User: The target is 3-hydroxymyristoyl/3-hydroxydecanoyl-(acyl carrier protein) dehydratase from Ruminobacter.

Target sequence: MNLPDFGKSEVSENSLRIQARFPEKLDWFNGHFEYRKIFPGVGQLYVISRLAEKFFGINLNTDGVSFDTVKYNHMIFPETEAVISISVGNGSLSFVIADASDESMIYSQGKISFGK

Starting nanobody, numbered sequentially along its chain: QWQLVESGGGLVQAGGSLRLSCTASGFAVSDYVMAWYRQTAGNEREWVAFIFPDGLLLYAKSVKGRFTISRDNAKNTVYLQMNSLKPEDTAVYYCATINFESPDGGASHWGQGTPVTVSS

Folding the sequences together gives this model.
């Protein structure tokens, strides 16, 4: 699976803020629907899950990661520049994917529970 | 032509188990995100579990610890093992594949559905 191009990150023990660009070359954009390319919601869950593993050591395959709520507010198109914010606590993680130049524009947000 | 055929649904008592199967044709299940969804009467379909080509498994909170998604690449088949079933698990269960052209970020190909009824 392909990941976005990650840029500058600000990391603490229980938070991450990372820049991400979604280049058109990502497999998530390649399909039979050429005039309507979007980065799908399942791809966004994949990206969040991999960031959770990398930065917070969350074990993705012990009973799997579970998603409590996810809201998809706006579509992510090719070449979108976003900021991904993650906060961890109490056996869960919250995330927001927002536009890099207008962070009030939320692409998606939600919460992940992890099994320990 | 991509096709998905579910089987294994039925009537089961609460606390029981069922195993659903989804056999694909026209593509390899190992190359795509495969999913189980379910639909209760009067509601939209909701996702239950995903299995990714690289082996990542994701579950909805309502089924975590009770359901297990898996695949057998040689049989081109995806499974949903459902344990500790509850009446609220009563639904039509759909196998789906997510290719990268779905504009709503959901499944792009569906099976016919297999009904599961969990009685008290």
């Amino acid at each position: 699976m392909n990941l976005p191009d990650f840029g500058k990150s600000e990391v603490s023990e229980n938070s991450l803020r990372i820049q991400a660009r979604f280049p058109e070359k990502l497999d998530w954009f390649n399909g039979h629907f050429e005039y309507r390319k979007i980065f799908p919601g399942v791809g966004q869950l994949y990206v969040i899950s991999r960031l959770a593993e990398k930065f917070f050591g969350i074990n993705l395959n012990t009973d799997g990661v579970s998603f409590d709520t996810v809201k998809y507010n706006h579509m992510i198109f090719p070449e979108t520049e976003a900021v991904i914010s993650i906060s961890v606590g109490n056996g869960s993680l919250s995330f927001v994917i927002a536009d890099a130049s207008d962070e009030s524009m939320i692409y998606s947000q939600g919460k992940i529970s992890f099994g320990k | 032509q991509w096709q998905l055929v579910e089987s294994g649904g039925g009537l089961v008592q609460a606390g029981g188990s069922l195993r659903l199967s989804c056999t694909a044709s026209g593509f390899a299940v190992s190359d795509y995100v495969m999913a189980w969804y379910r639909q209760t009467a009067g509601n939209e379909r909701e996702w239950v579990a995903f299995i990714f080509p690289d082996g990542l498994l994701l579950y909805a909170k309502s089924v975590k610890g009770r359901f297990t998604i898996s695949r057998d690449n040689a049989k081109n088949t995806v499974y949903l093992q459902m344990n500790s079933l509850k009446p609220e698990d009563t639904a039509v269960y759909y196998c789906a594949t997510i290719n990268f052209e779905s504009p709503d970020g959901g499944a792009s190909h569906w099976g016919q559905g297999t009904p599961v009824t969990v009685s008290s």

Expert: All structures and binding outcomes here are predicted, not measured.

User: What does D54→W, in the binder's CDR2, do as a first step?

Expert: It brings a large predicted loss. D54 lies against target Y46, hydrogen-bonds to it and forms a salt bridge with target R50. With tryptophan, the binder has no reliable placement, plausibly because a bulky, neutral ring cannot replace those polar links to the helix. The starting design stays.

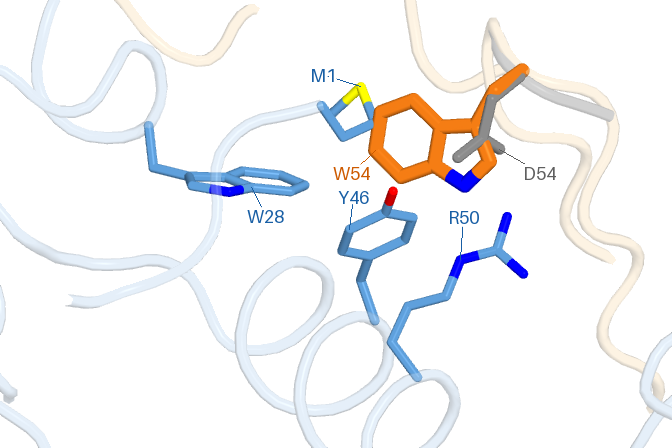
D54→W overlaid on the earlier pose, with the old side chain gray, the new one orange, and target W28, Y46 and R50 blue. These views use one predicted model apiece and draw its polar contacts as dashes; the text follows the consensus of the predictions, so the two can differ.

User: What about L57→W, further along CDR2?

Expert: That variant is less likely to bind, by the model, and is dropped. L57 makes a main-chain hydrogen bond with target V65, whereas W57 rests against target N61. The backbone pairing may be disturbed, though this exchange alone need not explain the loss.

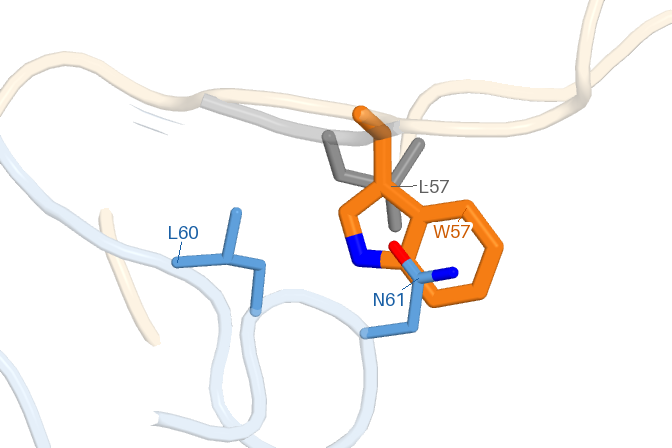
L57→W beside target L60 and N61.

User: And F52→M, in the same loop?

Expert: It is predicted to destabilize the complex severely. F52 sits against V42 and Y46 on the target's helix, and with methionine no dependable pose emerges. That surface seems to suit a flat, rigid ring better than a flexible hydrophobic chain, so F52 stays.

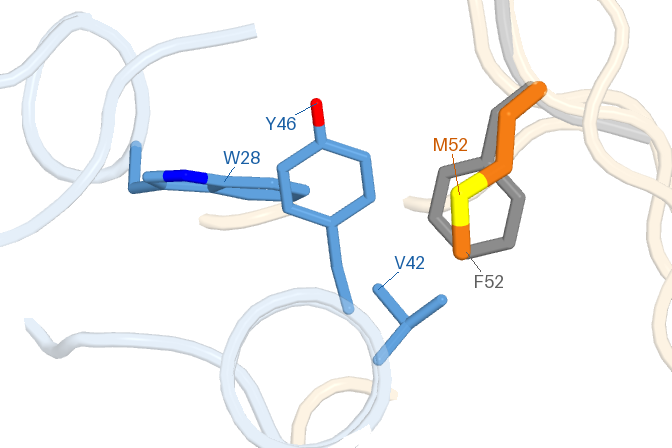
F52→M overlaid on the earlier pose, with target W28, V42 and Y46.

User: How does G55→S in CDR2 fare?

Expert: Predicted binding is essentially unchanged. Glycine and serine both just graze target N61, so the small added side chain appears to have little to engage. The mutation is not kept.

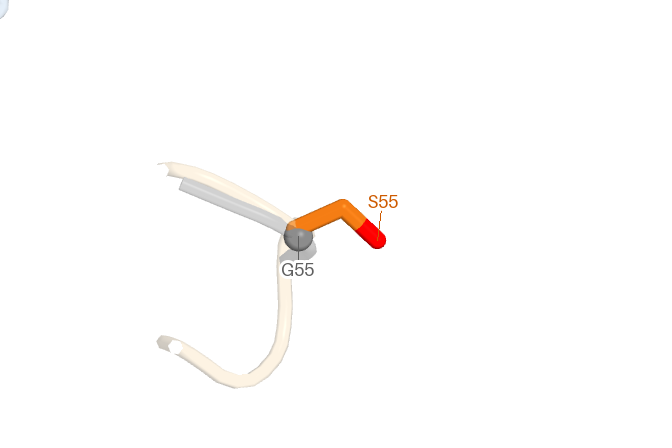
G55→S, with no target residue near enough to be drawn.

User: Moving to CDR3, what comes of F100→T?

Expert: The binder is about as likely to bind as before, by the model. F100 leans on target D27 and W28, while threonine only brushes target I38 and P40. The ring's contacts apparently bring little net benefit. The start remains the best design so far.

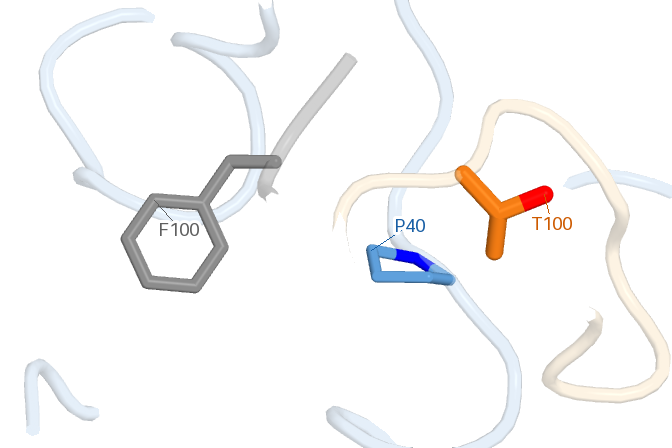
F100→T near target P40, with the old binder overlaid on the new pose.

User: What does L56→R do in CDR2?

Expert: The predicted loss is large, and leucine stays. L56 nestles against target Y46 and L60, but the arginine variant cannot be placed with confidence. A long, charged side chain is probably a poor match for this hydrophobic patch.

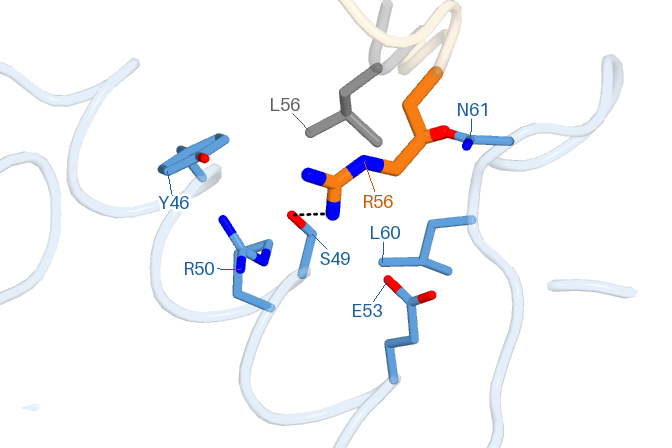
L56→R among target Y46, S49, R50 and L60.

User: Suppose F52→M is combined with F100→W?

Expert: The pair is far less likely to bind, by the model, and is discarded. No trustworthy pose replaces the one in which F52 meets target V42 and Y46 and F100 meets target D27 and W28. F52→M alone does similar damage, so the tryptophan offers no evident rescue, and its own effect is unknown.

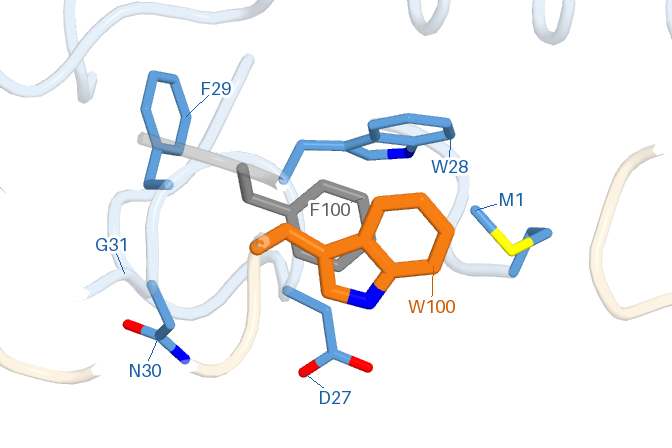
F100→W overlaid on the earlier pose, with target D27, W28 and N30.

User: How about F50→I with L57→F, both in CDR2?

Expert: Predicted stability holds about level, so neither is kept. I50 touches target V42 as F50 does, while F57 trades the main-chain bond to target V65 for contact with target N61. Elsewhere, binder V33 reaches target W28, and binder K64 meets target G64 and hydrogen-bonds to the backbone of target G115. These changes may offset one another.

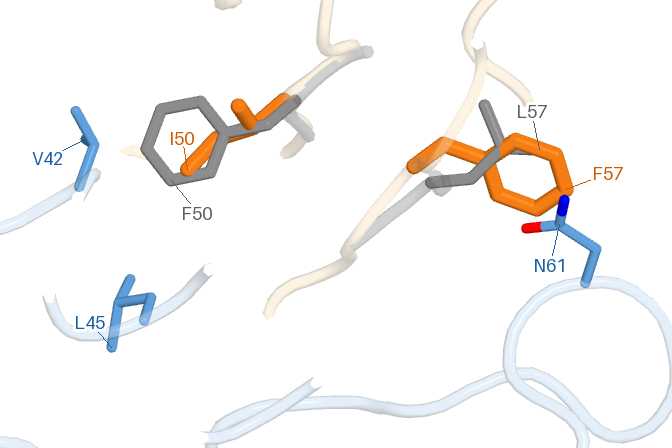
F50→I and L57→F with target V42, L45 and N61.

User: And L57→K together with F100→P?

Expert: There is no clear predicted gain or loss. K57 only skims target V65, without the main-chain bond, and P100 sits more loosely than F100 near target D27, W28 and N30. Binder V33 picks up target W28. Losing the bond at position 57 thus seems tolerable in some combinations, but the start is still the best design so far.

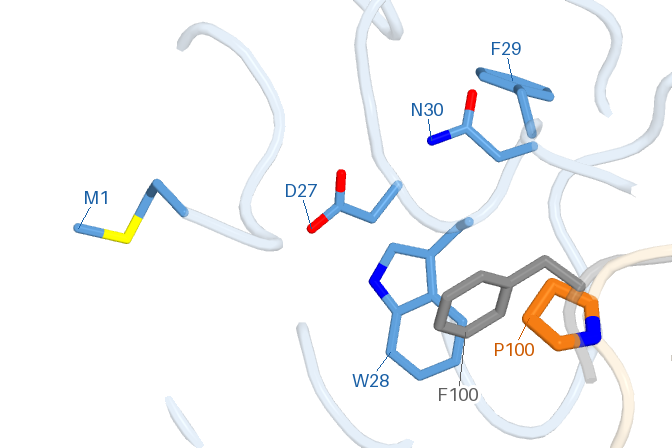
F100→P near target D27, W28 and N30.

User: What happens with L58→I in CDR2?

Expert: It is predicted to stabilize the complex, and this becomes the best design so far. L58 contacts V65 and F67 on the target's strand; isoleucine keeps both and also reaches L45 on the target's helix. Branching closer to the backbone likely fits the hydrophobic surface between them better.

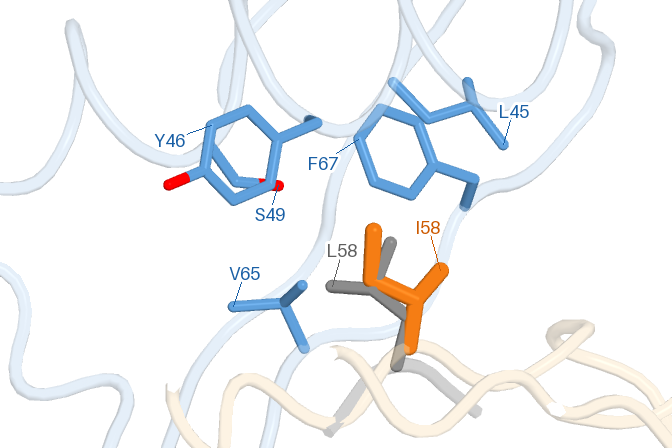
L58→I among target L45, V65 and F67.

User: With I58 in place, what does its neighbor Y59→Q do?

Expert: This step gives a predicted loss, so tyrosine stays. Both residues pair through the main chain with target V65 and F67 and lie against target S66, and glutamine even adds a hydrogen bond to the backbone of target D63. The contacts do not explain the result.

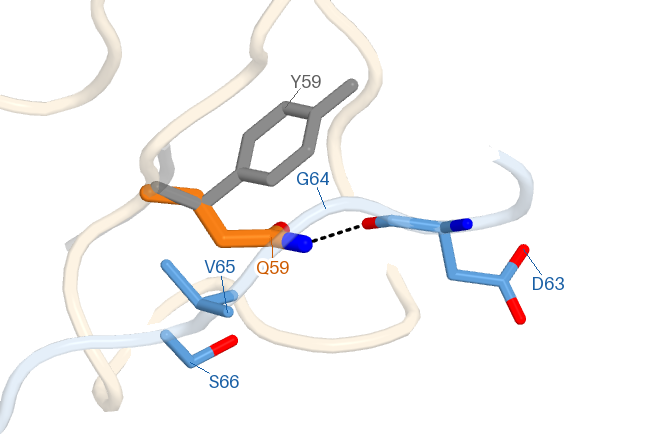
Y59→Q alongside target D63, G64, V65 and S66.

User: What about F100→G in CDR3?

Expert: The variant is more likely to bind, by the model, and G100 is carried forward. In the I58 design, F100 contacts target M1 and W28 and makes a main-chain bond with target G31. Glycine merely grazes target N30 and G31, while binder V33 settles against target W28. Since threonine also removes the ring without a gain, glycine's backbone freedom or minimal size may be what helps.

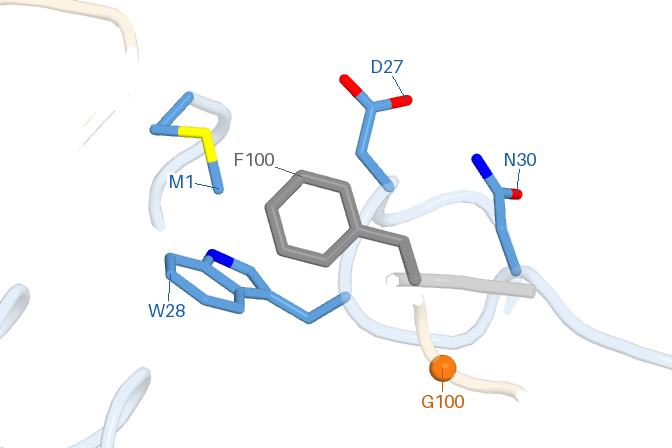
F100→G with target M1, D27, W28 and N30.

User: How do V33→W in CDR1 and L57→E fare together?

Expert: They are predicted to destabilize the complex greatly, and both are dropped. W33 keeps valine's contact with target W28 and adds target V42, and binder K64 gains target G64. E57 loses the main-chain bond and hardly reaches target V65. Crowding at 33 or the new charge at 57 could be responsible; this step cannot separate them.

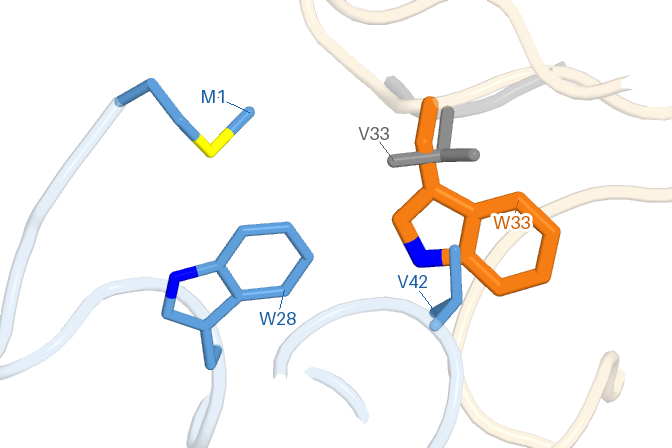
V33→W with target M1, W28 and V42.

User: And V33→M by itself?

Expert: A large predicted loss follows. V33 rests against target W28, whereas the methionine variant finds no convincing pose. Together with the previous step, this suggests there is room only for a compact side chain, and valine stays.

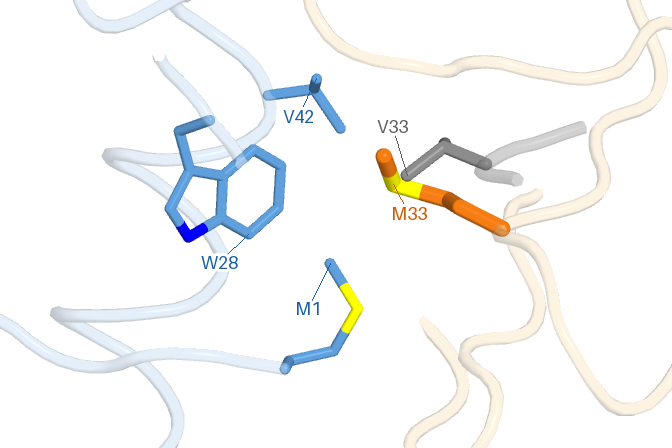
V33→M near target M1, W28 and V42.

User: What comes of I98→R with E101→D, both in CDR3?

Expert: The pair yields a predicted gain and joins the best design so far. I98 touches target V42; arginine instead lies along target P40 and hydrogen-bonds to the backbone of target W28. E101 only brushes target G31, H32 and Y35, while the shorter aspartate sits against target F33 and bonds to the backbone of target E34. Polar side chains seem to suit the exposed backbone here, though neither mutation can be credited alone.

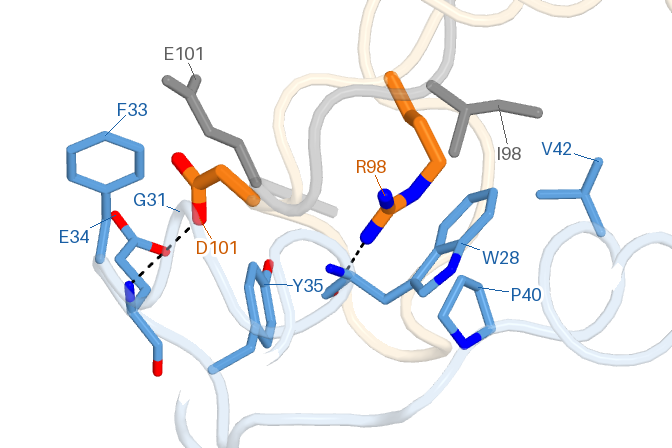
I98→R and E101→D with target W28, F33, E34, P40 and V42.

User: On that design, what does G100→A do?

Expert: It makes binding less likely, by the model, so glycine stays. Alanine presses on target N30, where glycine only skims target N30 and G31. The extra contact apparently fails to pay for itself, which fits the idea that the loop benefits from flexibility here.

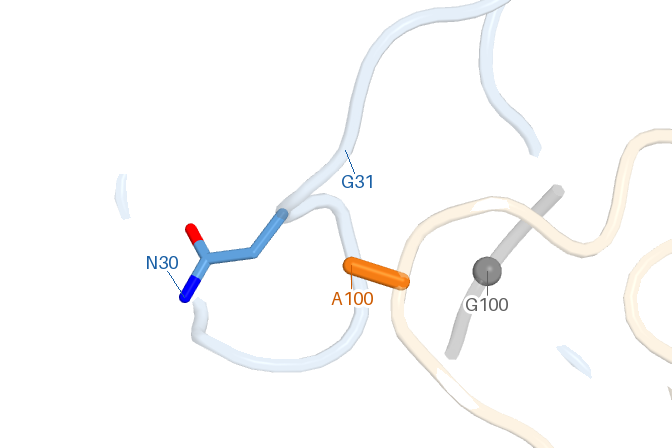
G100→A beside target N30 and G31.

User: How about L56→Y with D101→S?

Expert: Together they are predicted to destabilize the complex sharply, and neither is kept. Y56 retains leucine's contacts with target Y46 and L60 and adds target S49 and R50. S101 still meets target F33, but exchanges the bond to target E34 for a main-chain bond with target H32. Elsewhere, binder D54 stops leaning on target Y46, and binder K61 and R98 lose their hydrogen bonds to the backbones of target F67 and W28, respectively. The interface appears to shift, and either mutation could contribute.

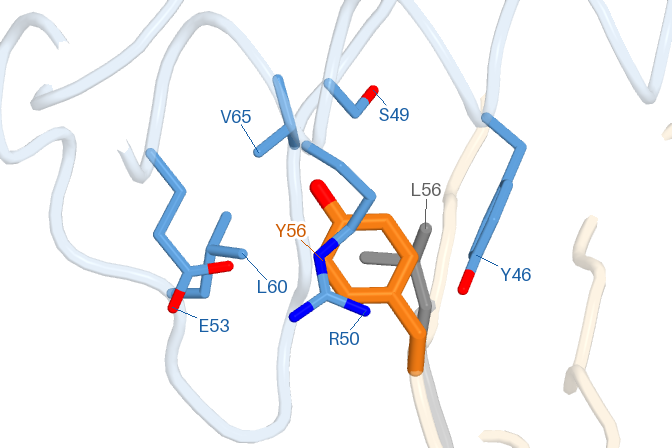
L56→Y among target Y46, S49, R50 and L60.

User: What does G105→K do in CDR3?

Expert: The binder becomes much less likely to bind, by the model. G105 lightly touches target I38 and P40, and lysine holds no consistent target contact. Such faint contacts hardly explain the size of the loss; perhaps the loop needs glycine's compactness or backbone angles. G105 stays.

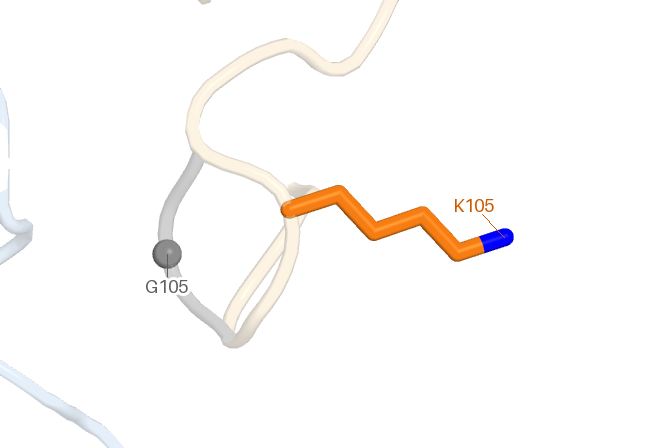
G105→K with the old binder overlaid on the new pose and no target residue near enough to be drawn.

User: And D54→L combined with G100→N?

Expert: The result is a large predicted loss, with no reliable pose, and both are dropped. Leucine cannot reproduce D54's hydrogen bond to target Y46 or its salt bridge with target R50, and asparagine adds bulk where G100 grazes target N30 and G31. Earlier steps suggest both positions are sensitive, so either may be responsible.

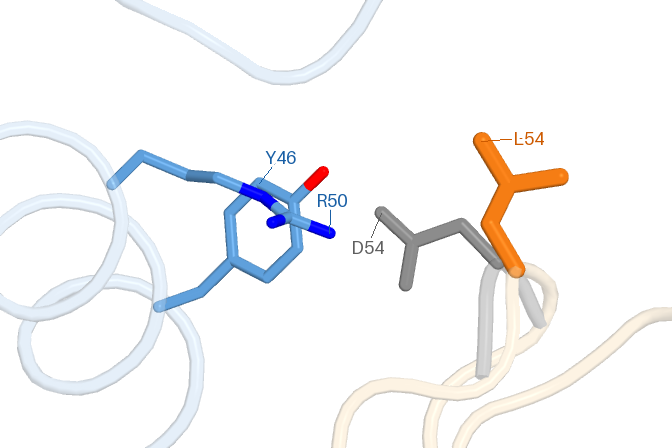
D54→L overlaid on the earlier pose, with target Y46 and R50.

User: Which design is best overall?

Expert: The one carrying L58→I, I98→R, F100→G and E101→D. Its interface is confidently predicted, and it is far more likely to bind than the start, by the model.

Its sequence: QWQLVESGGGLVQAGGSLRLSCTASGFAVSDYVMAWYRQTAGNEREWVAFIFPDGLLIYAKSVKGRFTISRDNAKNTVYLQMNSLKPEDTAVYYCATRNGDSPDGGASHWGQGTPVTVSS

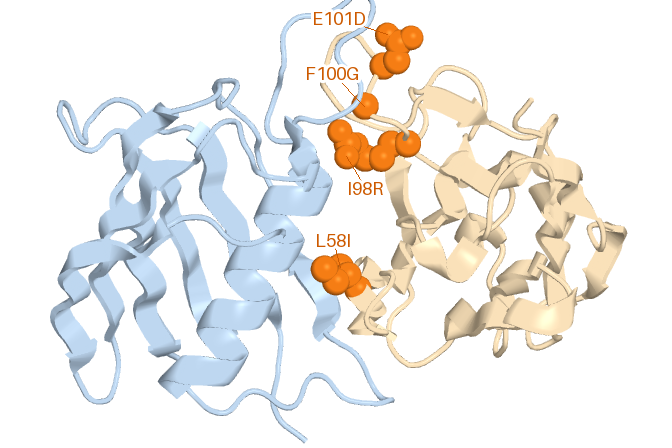
The whole final complex, with the target pale blue, the binder pale orange and the side chains that differ from the start as orange spheres.

User: What does this target want from a binder?

Expert: The predictions favor a binder whose backbone at L57, Y59 and K61 pairs with the target's strand at V65 and F67, with K61 also forming a salt bridge to target D68. Hydrophobic side chains sit alongside: binder W47 and I58 on target L45 and F67, binder F50 on target V42, aromatic F52 on target W28, V42 and Y46, and L56 on target Y46 and L60. A short, acidic D54 complements target Y46 and R50.

Toward target W28 and the nearby loops, they favor a compact V33, the R98 and D101 pair bonding to the target's backbone, and glycine at binder positions 100 and 105.

They disfavor larger residues at binder position 33, methionine at 52, hydrophobic replacements at 54, arginine at 56, tryptophan at 57 and glutamine at 59. Extra contacts alone do not ensure a predicted gain: a close fit around CDR2 and freedom in CDR3 appear to matter more.